The target was an S-protein homolog from Vitis rotundifolia.

Target sequence: MSFLSGDTQAQQQGYREDGWLRDIFRPKFKILIDNRLRIPLAILCHSEDENSGNQVIQPGRSYSFQFRIYGFLILGPTVYCNMRWGPSSLEFTAYDGWRDRNEVGLHYSVNRNGIYINSNGQLSKFIEWV

Starting nanobody, numbered sequentially along the chain: EVQLVESGGGLVQPGGSLRLSCAASGRSINDYPMAWFRQAPGQEREFVAGIIHFFDARLYADSVRGRFTNSRDNSKNTLYLQMNSLRAEDTAVYYCAAGQGSPYRLSTEPEDYDYWGQGTLVTVSS

The predicted pose of the binder on its target:
């Protein structure tokens, strides 16, 4: 199979269009997580290509995790998060390309009753436990 | 309306593994919050693991976290519990249950579940 011909240095060195094209086709998506528990919240979020590392969110604090998606396709990394607090643990899909296709970012708030989506300060149910 | 049948229980040595299955009929397991409970002789039913289709959320009791994994196979309408590193304390009858209500809600309380299988016995013994 044939391939592209050789490159020139002018194309490789001074042109910034690759950056803005990448941002159009692969925009950044941000997951923000608030810990509204009274105890530390350990998290690990990951996709095939990216990993948050083990994070501990202290009470009242937040953590954000960014990754690139496909801006015009329902393809993209699936992001899973594992959370641990006290004796409890939860695994869930924090981002899915189809589910979240109309979102520009997701803001989760975690309290003793569950995980909630925070939209402009207003909490709505995401996952609850008793 | 949903019927649940557990299988896969048996006798296993400590440190061993088993996979339990919960085959559902009548309705899709994706329509319900689903859970595994267990009951040892003389004890109340104890929550083990829960799963909901929405967000693929999985909640585990502290006693089993890191050792048990809840999963499902939609093509077979079946819920699974993979149990690794089994201990004598895991000996119990294991029940699959399907709840009513919100697809967002995982409950650790047996009272929130309307549909139950008949159970499958797991014995961990040397």

Binding was never measured, and every structure and outcome here is a computed prediction.

## Variant 1: binder position 55

Relative to the starting design, arginine in place of Phe55 in CDR2 was predicted to favor complex formation strongly. Phenylalanine had made a backbone hydrogen bond with target Thr93 and rested against Arg99, Phe126 and Ile127. Arginine kept these contacts except Ile127, reached Ile117, and added a salt bridge to target Asp100 and a hydrogen bond to Tyr108. Its charged tip probably gained more than it lost by lying near Arg99. This variant became the parent.

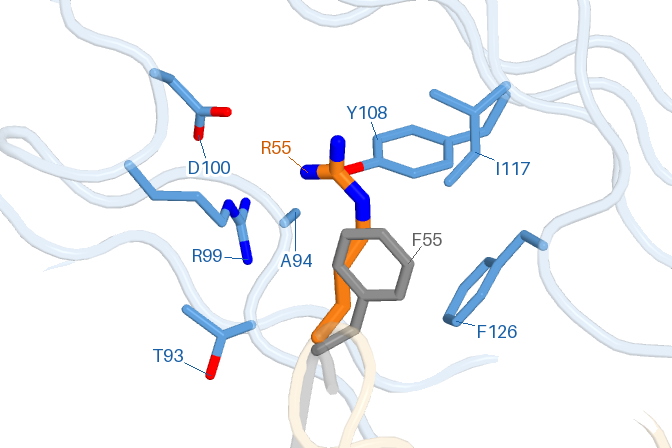
Arginine (new, orange) in place of Phe55 (old, gray), with target residues in blue, including Arg99, Asp100, Tyr108 and Phe126. Dashes in these pictures mark polar contacts in a single prediction; the description keeps to bonds found in a majority of the models.

## Variant 2: binder position 102

Aspartate in place of Ser102 in CDR3 ranked above the parent in predicted binding. Serine had no lasting contact, whereas aspartate formed a salt bridge with target Lys125, against which binder Tyr104 now also packed. That attraction apparently outweighed the like charge of nearby target Glu128. The change was carried forward.

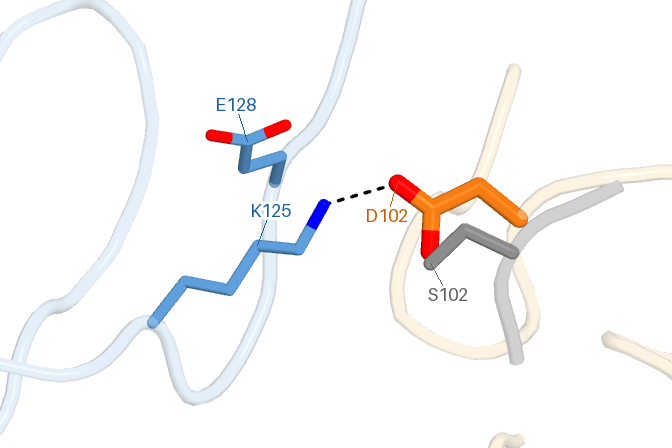
Aspartate in place of Ser102, with target Lys125 and Glu128.

## Variant 3: binder position 54

The predicted outcome of tryptophan in place of Phe54 in CDR2 was a loss in target engagement. Both rings only grazed target Phe126, so the contacts did not explain the decline. Phenylalanine stayed.

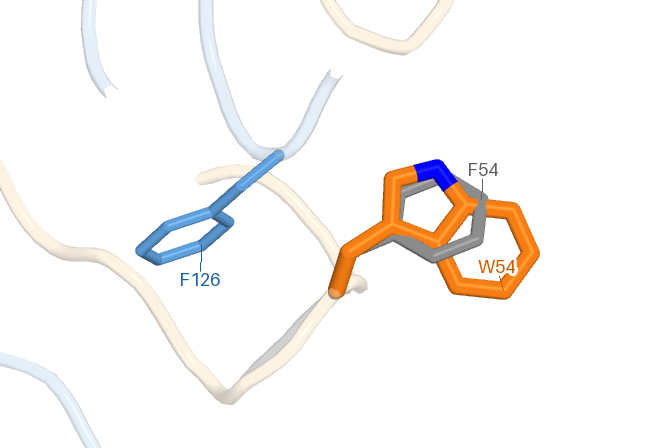
Tryptophan in place of Phe54, with target Phe126.

## Variant 4: binder position 54

With proline in place of Phe54, predicted binding stayed about the same. Proline also just brushed target Phe126, suggesting that the aromatic ring had contributed little. Binder Asp62 lost a backbone hydrogen bond to target Pro87 at no evident cost. The parent was retained.

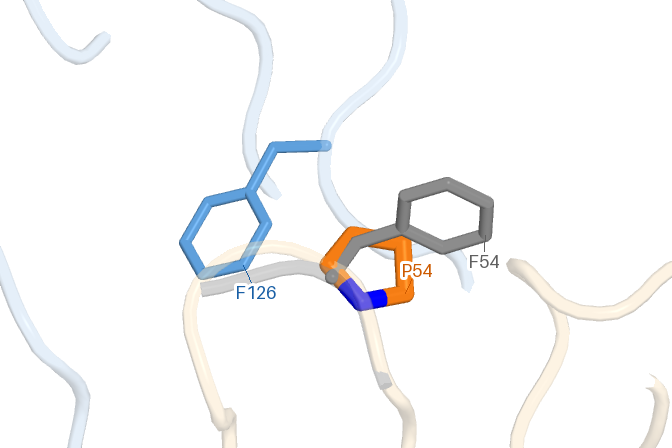
Proline in place of Phe54, with target Phe126.

## Variant 5: binder position 112

Tyrosine in place of Asp112 in CDR3 was expected to leave recognition essentially unaltered. Aspartate had scarcely reached target Val130, while the tyrosine ring packed against it. Binder Ser107 also engaged Val130, and Leu106 traded target Ile127 for Trp129. The added contact brought no clear benefit, and the change was set aside.

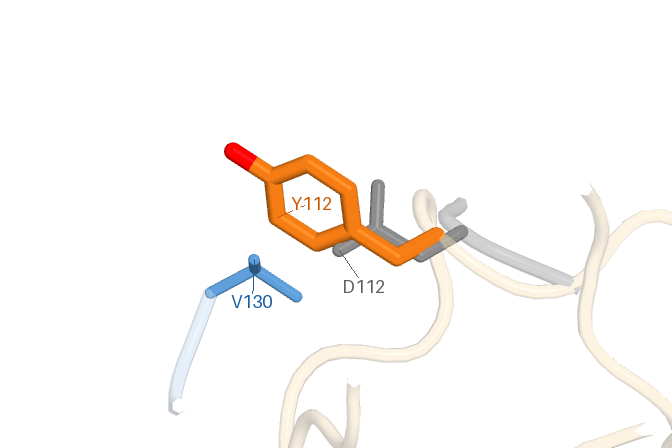
Tyrosine in place of Asp112, with target Val130.

## Variant 6: binder position 100

With lysine in place of Gln100 in CDR3, the binder showed near parity with the parent in predicted affinity. Neither side chain held a contact with the target, so the new charge presumably had no partner. Glutamine stayed.

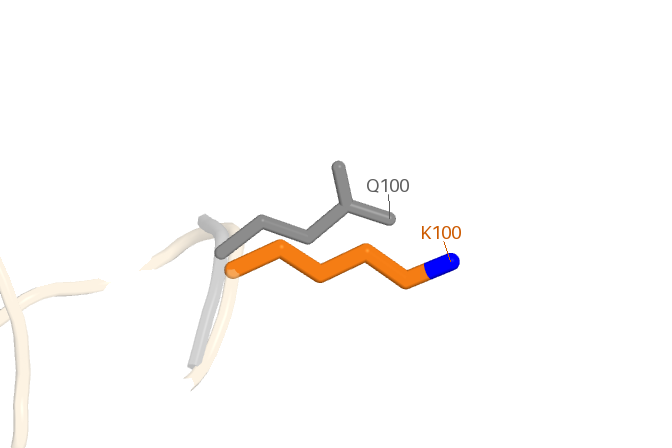
Lysine in place of Gln100, with no target residue near enough to draw.

## Variant 7: binder position 105

Isoleucine in place of Arg105 in CDR3 seemed to leave modelled complex formation largely unaffected. Arginine had skimmed target Glu128 and Val130. Isoleucine packed on Val130, and binder Asp102 no longer lay close to Glu128, but neither shift made a clear difference. The parent stood.

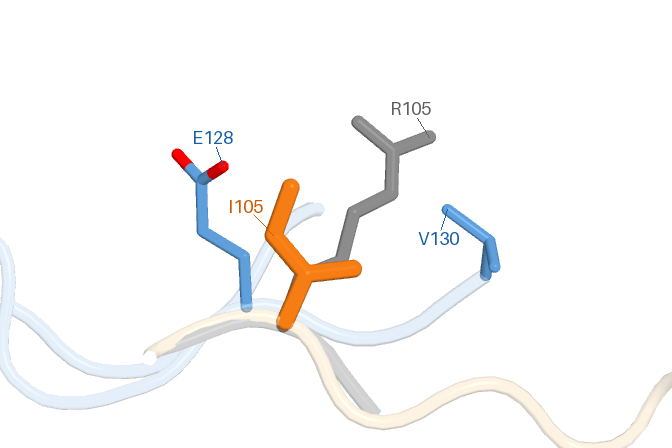
Isoleucine in place of Arg105, with target Glu128 and Val130.

## Variant 8: binder positions 59, 102 and 105

Serine in place of Leu59, lysine in place of Asp102 and leucine in place of Arg105 together fell far below the parent in predicted binding. In CDR2, Ser59 exchanged nonpolar packing on target Leu90 for a hydrogen bond to the Ser89 backbone. Framework residues Tyr60 and Asp62 lost their backbone bonds to target Ser89 and Pro87. Lys102 gave up the salt bridge to target Lys125, while Leu105 settled against target Glu128 and Trp129. The lost packing and charge pairing were both plausible causes, but neither was isolated. All three changes were dropped.

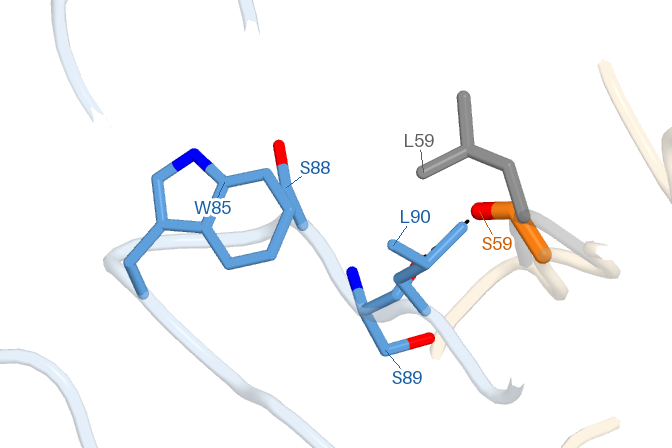
Serine in place of Leu59, with target Trp85, Ser88, Ser89 and Leu90.

## Variant 9: binder positions 54, 55 and 106

The predicted result of tyrosine in place of Phe54, isoleucine in place of Arg55 and threonine in place of Leu106 was a large loss. The binder could not be placed reliably, so new contacts were unknown. Isoleucine could not supply Arg55's polar links to target Asp100 and Tyr108, and threonine offered less nonpolar surface where Leu106 of CDR3 had met target Ile127. Either might have mattered, and the parent was kept.

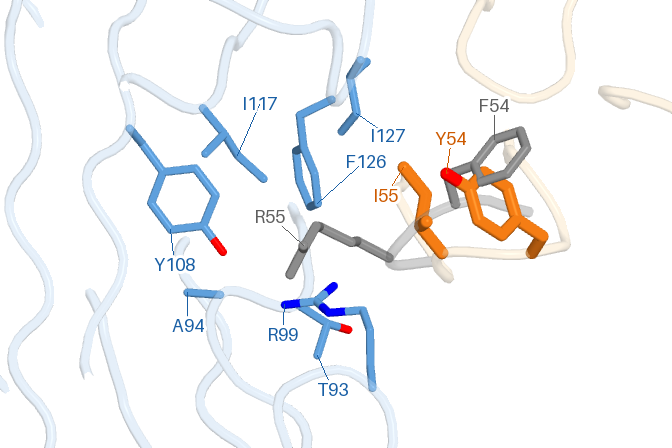
Isoleucine in place of Arg55 and tyrosine in place of Phe54, with target residues including Thr93, Tyr108, Phe126 and Ile127.

## Variant 10: binder positions 28, 55 and 112

With threonine in place of Ser28, phenylalanine in place of Arg55 and glutamate in place of Asp112, predicted binding went down sharply. No dependable binding position emerged. In the parent, Ser28 of CDR1 had no stable contact and Asp112 very little. Reversing variant 1 was therefore the likeliest cause, though the other changes could have contributed. None was adopted.

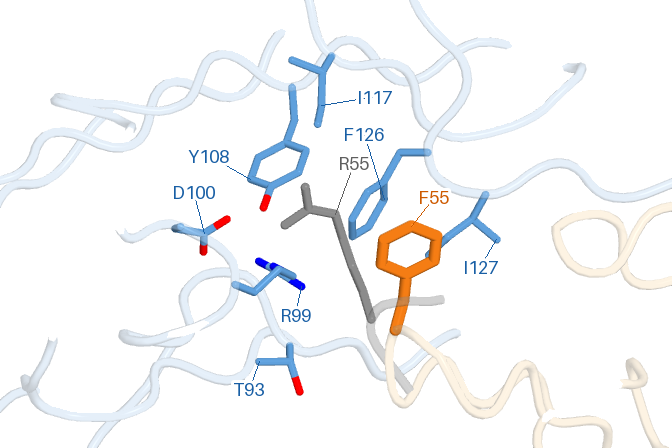
Phenylalanine in place of Arg55, with target residues including Arg99, Asp100, Tyr108 and Phe126.

## Variant 11: binder position 56

Recognition was expected to continue much as before with asparagine in place of Asp56 in CDR2. Both residues made only glancing contact with target Glu91, Phe92 and Thr93, so the negative charge appeared to matter little. Aspartate stayed.

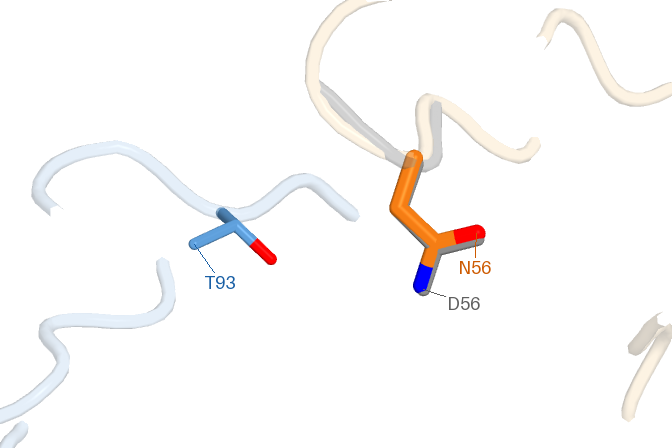
Asparagine in place of Asp56, with target Thr93.

## Variant 12: binder position 58

Phenylalanine in place of Arg58 in CDR2 brought a loss in predicted affinity relative to the parent. The backbone hydrogen bond with target Glu91 survived, but the uncharged ring could not keep the salt bridge. Binder Arg55 also shifted from target Thr93 and Arg99 toward Ile127 and the Phe126 backbone. Arg58 may thus have helped hold the loop in position, and it was retained.

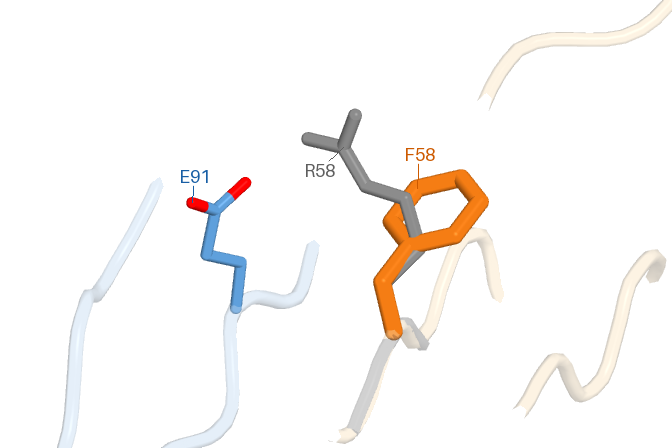
Phenylalanine in place of Arg58, with target Glu91.

## Variant 13: binder positions 28, 54 and 112

Relative to the parent, threonine in place of Ser28, proline in place of Phe54 and tyrosine in place of Asp112 were together predicted to favor complex formation. Position 28 still had no lasting contact, and Pro54 only grazed target Phe126. Tyr112 packed on target Val130, binder Ser107 bonded to that residue's backbone, and binder Leu59 and Leu106 both met target Trp129. A closer fit around this end of the target may have helped. However, Pro54 and Tyr112 had each been neutral alone and Thr28 was never tried alone, so the credit belonged to the combination. It became the parent.

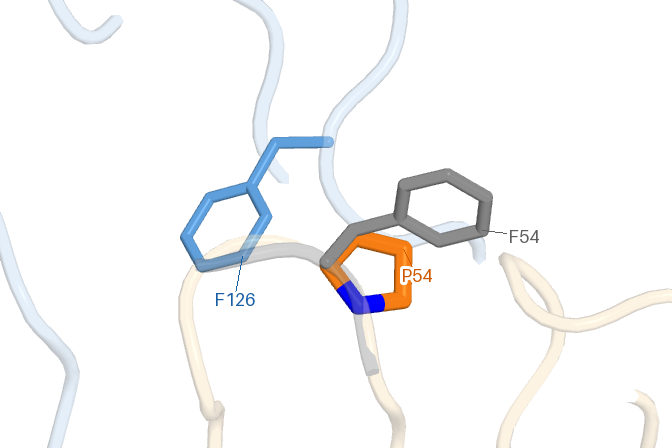
Proline in place of Phe54, with target Phe126.

## Variant 14: binder position 54

Isoleucine in place of Pro54 ranked below the new parent in predicted binding. The faint contact with target Phe126 disappeared. More tellingly, neighboring Arg55 moved toward target Ile127, losing its backbone bond with Thr93, its packing on Arg99 and its salt bridge to Asp100. The branched side chain may have altered the loop's shape in a way that phenylalanine and proline had not. Proline stayed.

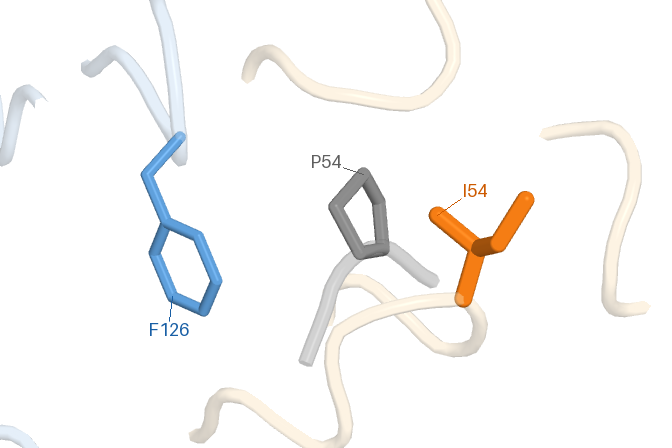
Isoleucine in place of Pro54, with target Phe126.

## Variant 15: binder position 105

The predicted outcome of lysine in place of Arg105 was no real change in engagement. Arginine packed on target Val130 in this parent, and lysine did likewise. Along with the earlier isoleucine result, this suggested a tolerant position. The parent stood.

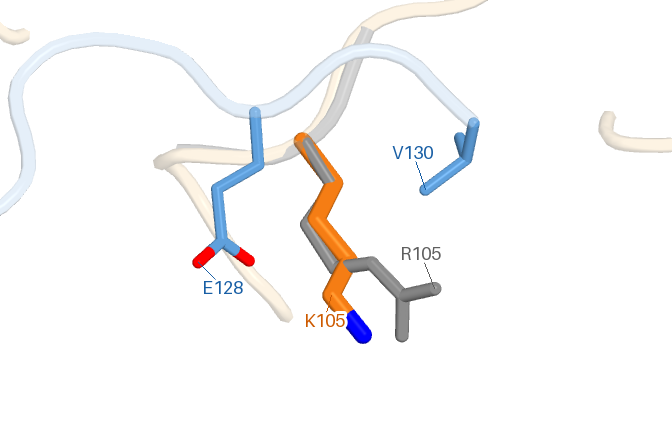
Lysine in place of Arg105, with target Glu128 and Val130.

## Variant 16: binder positions 56, 107 and 112

With tryptophan in place of Asp56, aspartate in place of Ser107 and isoleucine in place of Tyr112, predicted binding dropped steeply. The modelled complex was too uncertain to show contacts. Tryptophan added bulk beside Arg55, while the other two changes replaced CDR3 residues that had held target Val130. Their effects could not be separated, and all were discarded.

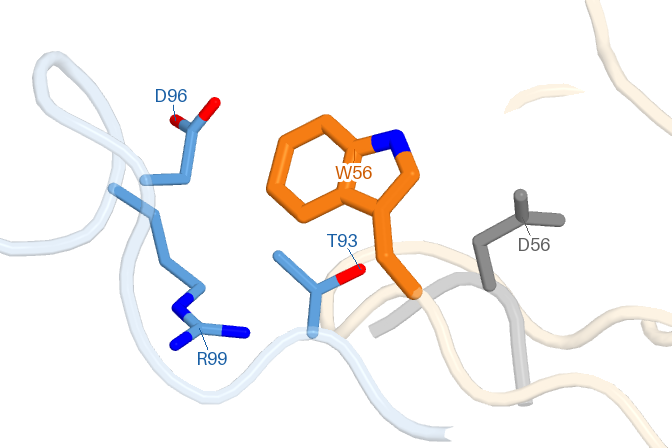
Tryptophan in place of Asp56, with target Thr93, Asp96 and Arg99.

## The resulting design

Variant 13 was the best overall, with a confidently modelled interface and much better predicted binding than the start. It carried Thr28, Pro54, Arg55, Asp102 and Tyr112.

Final sequence: EVQLVESGGGLVQPGGSLRLSCAASGRTINDYPMAWFRQAPGQEREFVAGIIHPRDARLYADSVRGRFTNSRDNSKNTLYLQMNSLRAEDTAVYYCAAGQGDPYRLSTEPEYYDYWGQGTLVTVSS

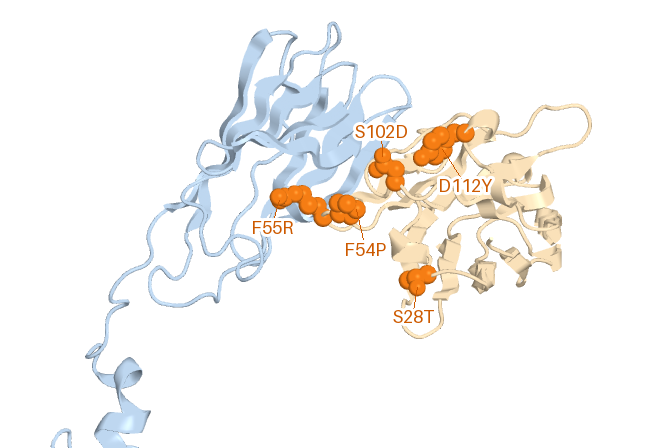
The final complex, with the target pale blue, the binder pale orange and the changed side chains as orange spheres.

## What the predictions favored

The predictions favored backbone pairing along two stretches of the target. Binder residues 55, 58 and 60 bonded to the strand at Thr93, Glu91 and Ser89, while Tyr104 and Leu106 bonded to Glu128 and Val130.

The clearest side-chain preference was arginine at binder position 55, long enough to pack on target Ile117 and Phe126 while reaching Asp100 and Tyr108. Arginine at 58 and aspartate at 102 were also preferred, facing target Glu91 and Lys125, although neither salt bridge persisted in the final model. Leucines at 59 and 106, serine at 107 and tyrosine at 112 covered target Leu90, Trp129 and Val130, but their individual importance was not established. Binder positions 56, 100 and 105 tolerated asparagine, lysine, and isoleucine or lysine, respectively.

The predictions argued against tryptophan or isoleucine at 54, phenylalanine at 58, and any change that removed Arg55 or drew it away from target Thr93 and Asp100.